# Side-chain replacements in a nanobody against DsrE

The target was the sulfur reduction protein DsrE from a Thermoproteota archaeon, possibly a single domain of the full protein. The site spanned strand residues and neighboring helices and loops, mixing charged and hydrophobic side chains.

Target sequence: MKRLVVYLAAPPYTSQLAEIALDICEKALDKGYDVCLFLYMDGVHLPKRGQRPLCLPNAERRLSTLIARGLRVFSCARCAGARGYGSSGYVHGVEVSSIYKLPELLKSGAKLIALGE

Starting nanobody: QVQLQESGGGLVQAGGSLTLSCAVSGLPFSLYTMGWFRQAPGKEREFVAAITSSGGNTYYTDSVKGRFTISRDNAKNTVFLQMNSLKPEDTAVYYCAADVWGRLGGPNGVDSVDYWGQGTQVTVSS

Predicted structure:
Amino acid sequence: MKRLVVYLAAPPYTSQLAEIALDICEKALDKGYDVCLFLYMDGVHLPKRGQRPLCLPNAERRLSTLIARGLRVFSCARCAGARGYGSSGYVHGVEVSSIYKLPELLKSGAKLIALGE
Amino acid sequence: QVQLQESGGGLVQAGGSLTLSCAVSGLPFSLYTMGWFRQAPGKEREFVAAITSSGGNTYYTDSVKGRFTISRDNAKNTVFLQMNSLKPEDTAVYYCAADVWGRLGGPNGVDSVDYWGQGTQVTVSS
């Protein structure tokens, strides 16, 4: 099975980067890819529980739907910890992991799309 | 070079217990989801148990729930399978598996395995 890693280093609701990352994940899932979303820096805000956007699509709900479809989500432990997140602060299915996970995922044959910074 | 070395297999009476170990070298162990698969004669290799790289989640096939416990020691690069209340139908070759993607406990998990061990025989006599 073809593998794709989408790296996101930008928060939801600030720019379109988080929405674009989720669009890419969704389309890749539609095409039968194994898809991983790796969250770094402010991207670690994306899976936060309890988001209440007013006029914007709910990023938390959308992410949970994609996880139910098989999206693998890793959040950088150092970045998440610095911002007060542990696993309990996140929607179900998100794994907190080291940044060194990213190169190891790529070594397994995945292609990379990087968004942010 | 990546090596997964299973040990602890053998012959045991029904109702007995065994502990399998898998020593892992040549990869950053704490980043991998680890698991156990088994293959009985004439059957396909099937998922038994998995434990995530973060250590927080475990998964089991239904036939072993409550009897088998997977655990890991990241300091020793070792994954374990404690098998209690063994039954003759548990007789199989047990394989250690490593998966950086983290899909071992899900659909098509066998296809996501990055590295396999050589296997250790478990035989449960009635």

Every structure here was predicted, and every verdict on binding came from scoring those models, not from measurement. Numbering runs sequentially along each chain rather than following an antibody scheme.

At the start, the nanobody's CDR1 lay against the target's helical Tyr100, Lys101 and Glu104, while CDR2 reached target Glu95. CDR3 covered the strands around target Val5 and Cys36, flanked by Arg3, Asp34 and Arg72. Each mutant was compared with the reference, the best design up to that point. All replacements were in the nanobody.

## 1. S54K and V100Y

S54K with V100Y gave a large predicted loss. Ser54 in CDR2 had only grazed target Glu95, whereas Val100 in CDR3 had nestled against target Lys101, Glu104 and Leu105, with a backbone hydrogen bond to Lys101. The mutant could not be placed reliably. Tyrosine may have been too bulky, though neither replacement was tested alone.

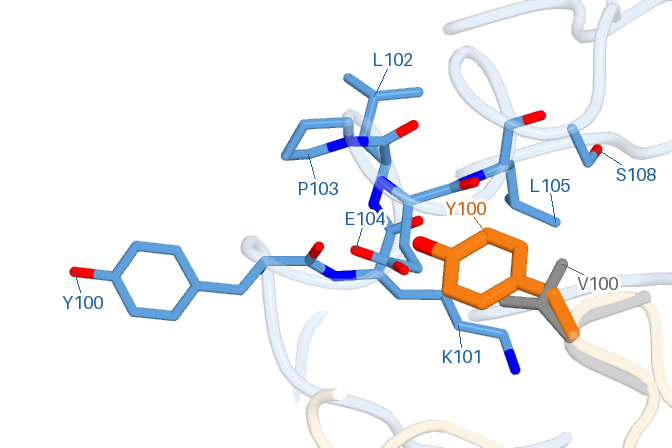
V100Y laid onto the reference pose near target Lys101, Glu104 and Leu105, with the old side chain gray, the new one orange and target residues blue. Throughout, dashed lines are the polar contacts of just the one model drawn; the text follows the consensus of the predictions, so the two can differ.

## 2. Y32W and T52L

The mutant carrying Y32W and T52L ranked far lower. Tyr32 in CDR1 had leaned on target Glu104 and hydrogen-bonded to it, while Thr52 in CDR2 had scarcely reached target Glu95. No dependable pose emerged. Losing the tyrosine hydroxyl was a plausible cause, but the leucine could have contributed.

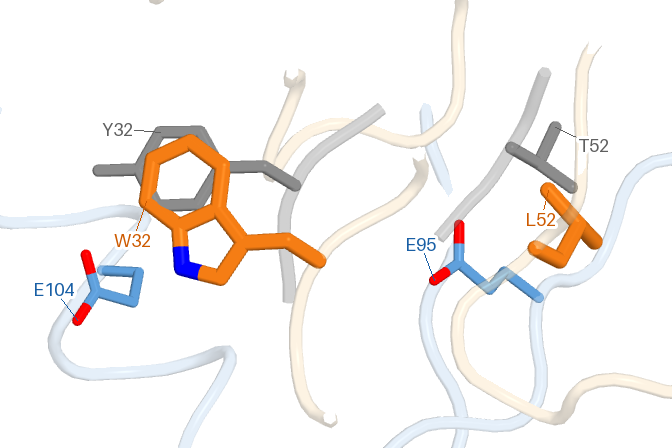
T52L and Y32W with target Glu95 and Glu104.

## 3. V100E

V100E was predicted to diminish binding sharply, and its model had no trustworthy arrangement. In the valine's position, a carboxylate would sit beside target Leu105 and the like-charged Glu104, a cost that nearby Lys101 presumably could not repay.

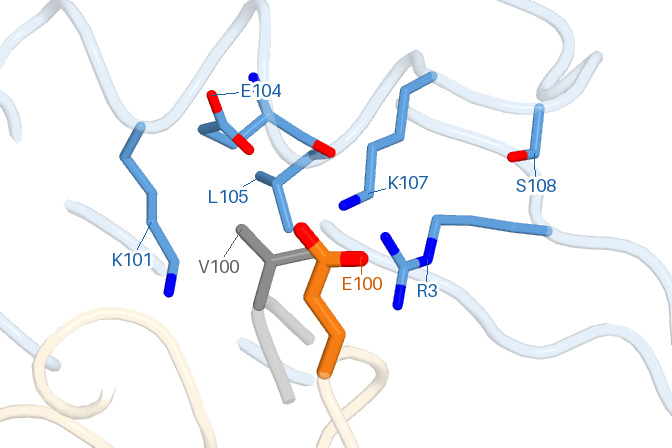
V100E among target Arg3, Lys101, Glu104 and Leu105.

## 4. S53L and R103K

S53L plus R103K was far inferior by the score. Ser53 in CDR2 had hydrogen-bonded to target Glu95, and Arg103 in CDR3 had rested on target Asp34 and Arg72, forming a salt bridge with the aspartate. Lysine kept the charge, but a leucine side chain cannot hydrogen-bond. With the pose uncertain, the blame could not be apportioned.

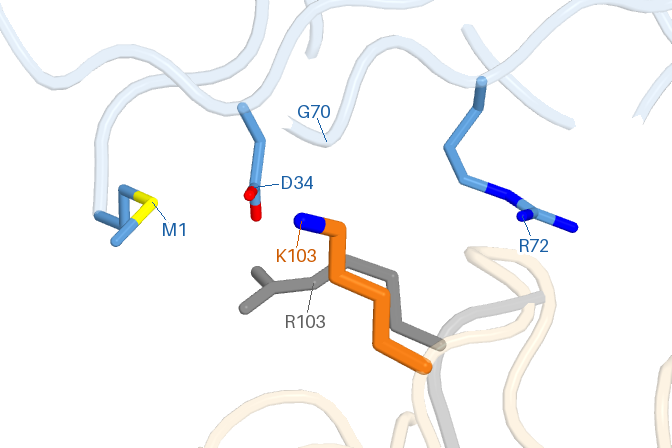
R103K laid onto the reference pose near target Asp34, Gly70 and Arg72.

## 5. Y32K

Y32K ranked much worse, with no convincing docking. Lysine could in principle have paired with target Glu104. The result suggested that opposite charge was no substitute for tyrosine's rigid ring and well-placed hydroxyl.

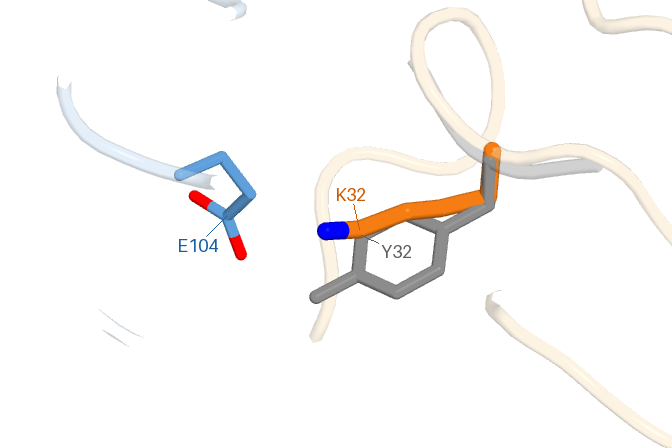
Y32K laid onto the reference pose beside target Glu104.

## 6. W101F

W101F produced a predicted gain and became the reference. Trp101 in CDR3 had lain against target Arg3, Leu4, Val5, Asp34, Val35, Cys36, Leu105 and Ala110. Phenylalanine kept all of these except Leu4, and nanobody Asp99 acquired a salt bridge to target Arg3. The smaller ring probably fitted this largely hydrophobic patch more comfortably, letting the loop settle.

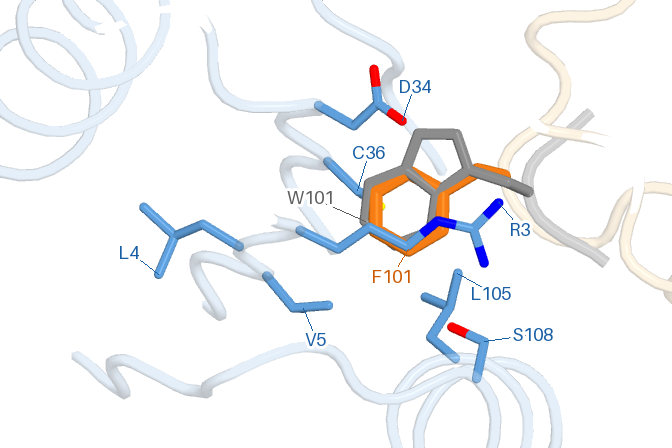
W101F against target Arg3, Val5, Asp34, Cys36 and Leu105.

## 7. L31H, S53G, G102W and D114N

Combining L31H, S53G, G102W and D114N led to a steep predicted loss. Leu31 in CDR1 had rested on target Tyr100 and Lys101, and Ser53 had bonded to target Glu95. In CDR3, the Gly102 backbone had hydrogen-bonded to target Arg72, and Asp114 had paired with target Arg3. The complex became indeterminate, and no single cause could be picked out.

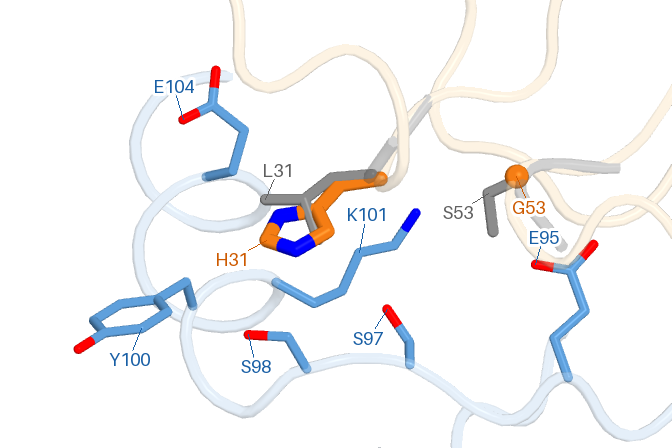
L31H and S53G laid onto the reference pose near target Glu95, Tyr100 and Lys101.

## 8. G106R and D111R

G106R with D111R ranked higher, and both were carried forward. Neither CDR3 position had held a persistent target contact, and Arg111 still had none. Arg106 now lay against target Arg72 despite their like charges. Guanidinium groups can stack, but that contact hardly explained the gain, and neither replacement could be credited alone.

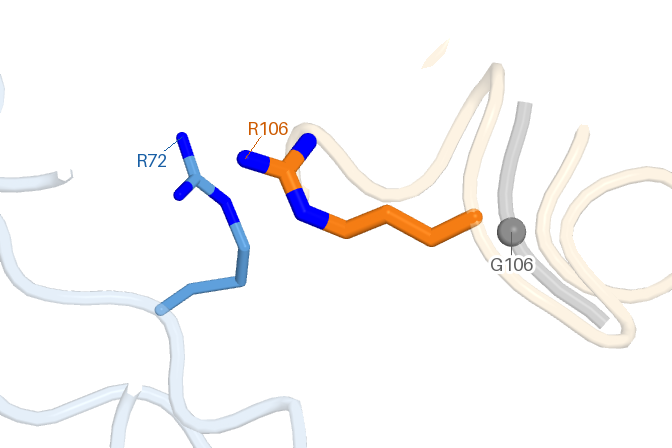
G106R beside target Arg72.

## 9. L31D

L31D was predicted to weaken binding greatly, leaving the pose unresolved. Leucine had covered target Tyr100 and Lys101 while its backbone hydrogen-bonded to the lysine. A short, charged aspartate probably could not supply that nonpolar cover, even with a positive neighbor.

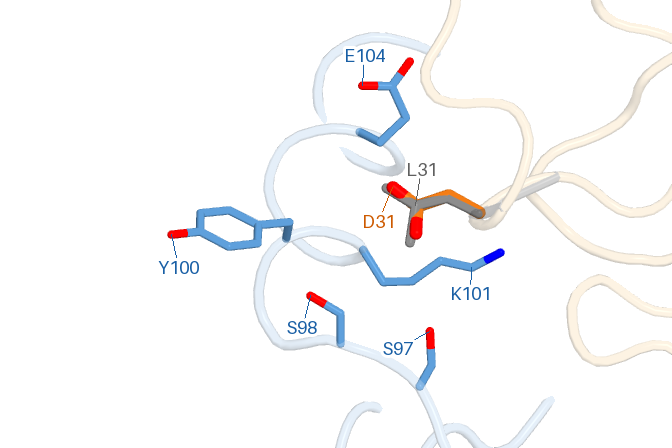
L31D laid onto the reference pose near target Tyr100, Lys101 and Glu104.

## 10. T33S

T33S left the ranking essentially unchanged and was not adopted here. Neither threonine nor serine at this CDR1 position consistently touched the target, so removing a methyl group apparently mattered little.

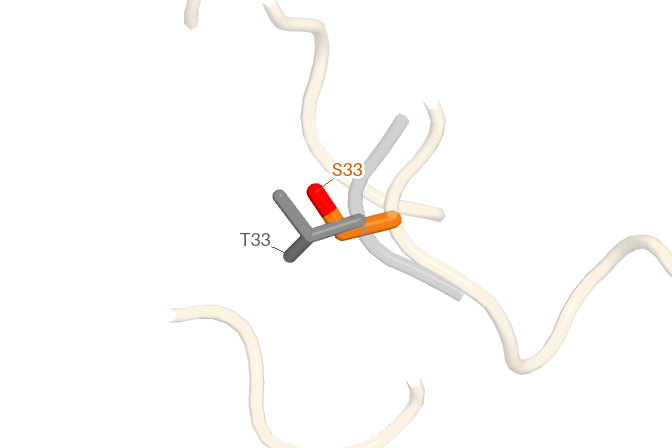
T33S, with no target residue close enough to be drawn.

## 11. V100T

V100T ranked far lower, with no reliable pose. Threonine has nearly valine's shape but trades a methyl for a hydroxyl. The spot against target Lys101, Glu104 and Leu105 therefore seemed to require nonpolar character as well as the right size.

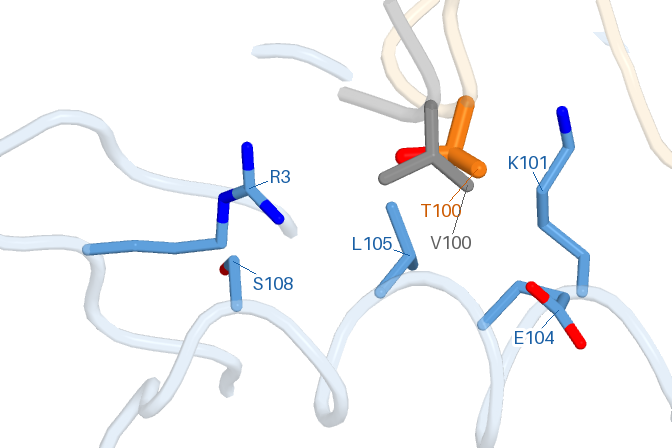
V100T near target Lys101, Glu104 and Leu105.

## 12. Y32N

Y32N brought a large predicted loss, and its placement was uncertain. Asparagine can donate hydrogen bonds, but it was probably too short to reproduce tyrosine's bond to target Glu104, and it had no ring to lay against that residue.

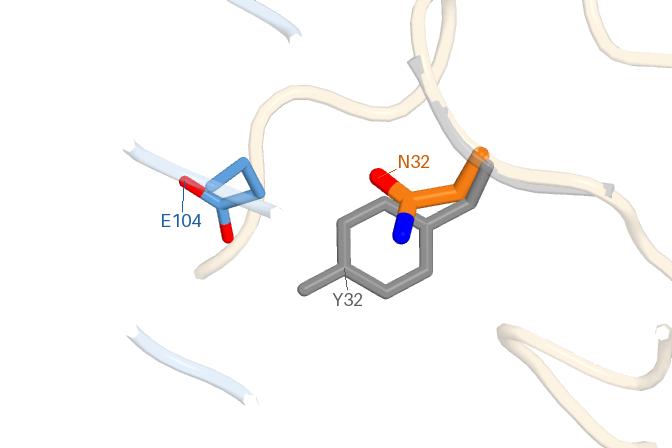
Y32N laid onto the reference pose beside target Glu104.

## 13. T33S, R103N, G105Y and V113A

Together, T33S, R103N, G105Y and V113A were superior by the score, and this mutant became the reference. Asn103 stayed against target Arg72 but gave up the arginine's salt bridge to target Asp34 and its hydrogen bond to the target Gly70 backbone. Nanobody Gly102 also lost its backbone bond to Arg72.

In CDR3, the new Tyr105 only brushed Arg72, and position 113 remained out of steady contact, as did position 33 in CDR1. The contacts did not account for the gain. Less positive charge near Arg72 was one possibility.

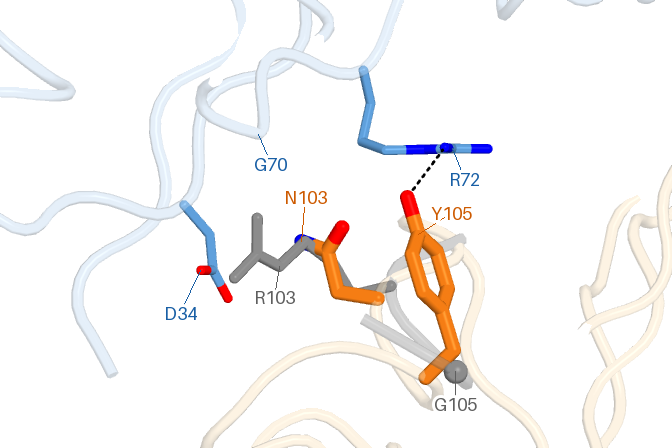
R103N and G105Y near target Asp34, Gly70 and Arg72.

## 14. D99N

D99N ranked about level with the reference and was not kept. Neutralizing this CDR3 residue reduced its salt bridge with target Arg3 to a glancing contact, and nanobody Ser112 lost a hydrogen bond to the same arginine. Meanwhile, nanobody Gly102 regained its backbone bond to target Arg72, and Asn103 bonded to target Asp34. These shifts may have cancelled out.

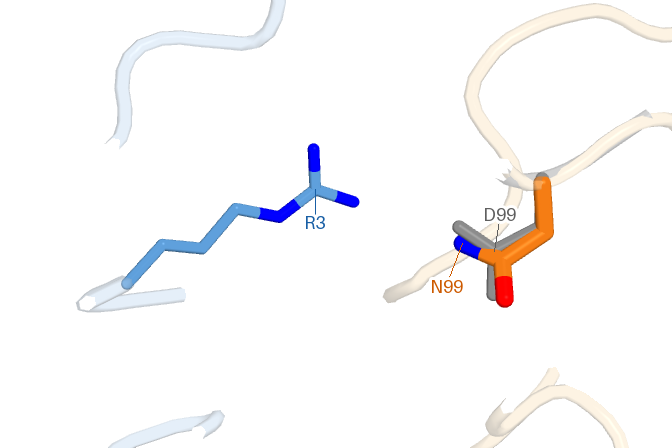
D99N beside target Arg3.

## 15. P28I, Y32L, F101L and N103R

The mutant with P28I, Y32L, F101L and N103R ranked much worse, and it docked differently. In CDR1, Pro28 and Tyr32 had both contacted target Glu104. Now Ile28 met target Ala68 and Gly70, and Leu32 just reached Ala68. Leu101 left the hydrophobic patch for target Glu60 and Arg61, while Arg103 sat near the like-charged Arg61. Removing both aromatic anchors may have released the original pose, although the effects were not separable.

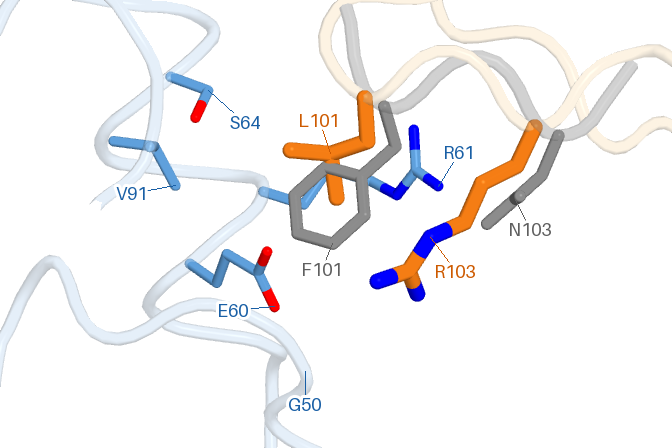
F101L and N103R near target Glu60 and Arg61, with the old nanobody laid onto the new pose.

## 16. F101W and S112F

F101W with S112F was predicted to diminish binding substantially. Tryptophan recovered the contact with target Leu4 and hydrogen-bonded to target Ser108 and the Leu105 backbone, but lacked phenylalanine's backbone bond to target Arg72. Phe112 in CDR3 merely rested on target Arg3, where serine had hydrogen-bonded through both backbone and side chain.

Nanobody Asn103 left Arg72 and, along with Arg106, formed new polar contacts with target Asp34. These did not rescue the mutant. Tryptophan had been inferior before, so both replacements may have cost something.

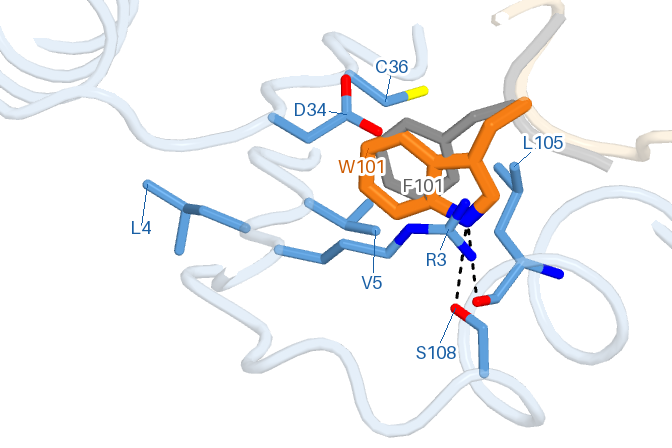
F101W against target Leu4, Val5, Cys36, Leu105 and Ser108.

## 17. V100D and F101I

V100D and F101I together gave a heavy predicted loss. Asp100 kept the backbone bond to target Lys101 and formed a salt bridge with target Arg3, but lost valine's packing. Ile101 retained target Asp34, Cys36 and Arg72 while losing Arg3, Val5, Val35, Leu105 and Ala110. Nanobody Asp99 and Ser112 also lost their bonds to Arg3. Fresh contacts, from nanobody Leu31 to target Glu104 and from Arg106 to the target Ile67 backbone, apparently could not offset the thinner hydrophobic core.

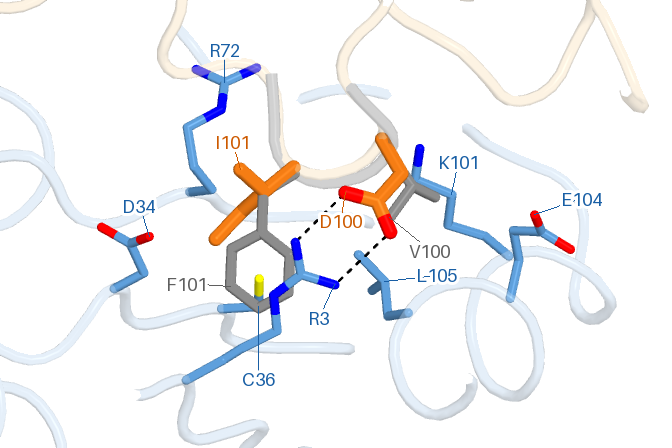
V100D and F101I near target Arg3, Cys36, Arg72, Lys101 and Leu105.

## The final design

The best design was mutant 13, carrying T33S, W101F, R103N, G105Y, G106R, D111R and V113A. It ranked far higher than the start, although its predicted interface was only moderately confident. In this model, nanobody Arg106 lay against target Gly70.

Final nanobody: QVQLQESGGGLVQAGGSLTLSCAVSGLPFSLYSMGWFRQAPGKEREFVAAITSSGGNTYYTDSVKGRFTISRDNAKNTVFLQMNSLKPEDTAVYYCAADVFGNLYRPNGVRSADYWGQGTQVTVSS

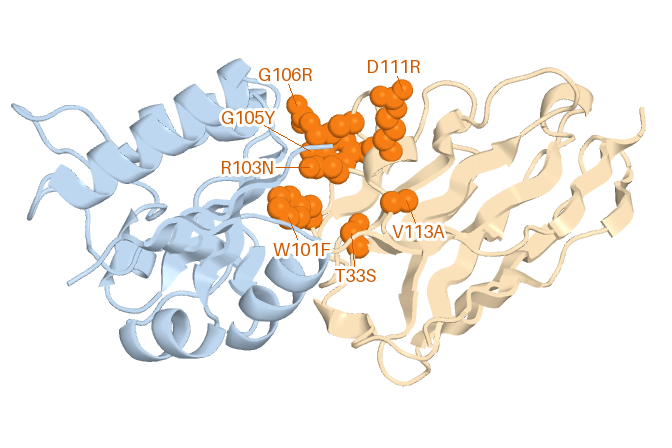
The final complex, with the target pale blue, the nanobody pale orange and side chains that differ from the start as orange spheres.

## What the predictions favored on DsrE

The predictions favored a hydrophobic CDR3 core. Phenylalanine at nanobody position 101 covered the patch around target Val5, Cys36 and Leu105 and outranked tryptophan. Smaller aliphatic residues there appeared only in losing combinations. Position 100 called for compact, nonpolar valine, since every mutant with a polar, acidic or bulky residue there fell far behind.

In CDR1, the models preferred Leu31 over target Tyr100 and Lys101, and Tyr32 on target Glu104. Trading either for a charged residue was costly, even with an opposite charge nearby.

Polar contacts completed the rim, with nanobody Ser53 on target Glu95, and Ser112 and Asp114 on target Arg3. These looked worth preserving, though they were only changed in combinations. The salt bridges from nanobody positions 99 and 103 seemed dispensable. The likeliest room for variation was at position 33 and along the CDR3 periphery, provided the aromatic and hydrophobic anchors stayed in place.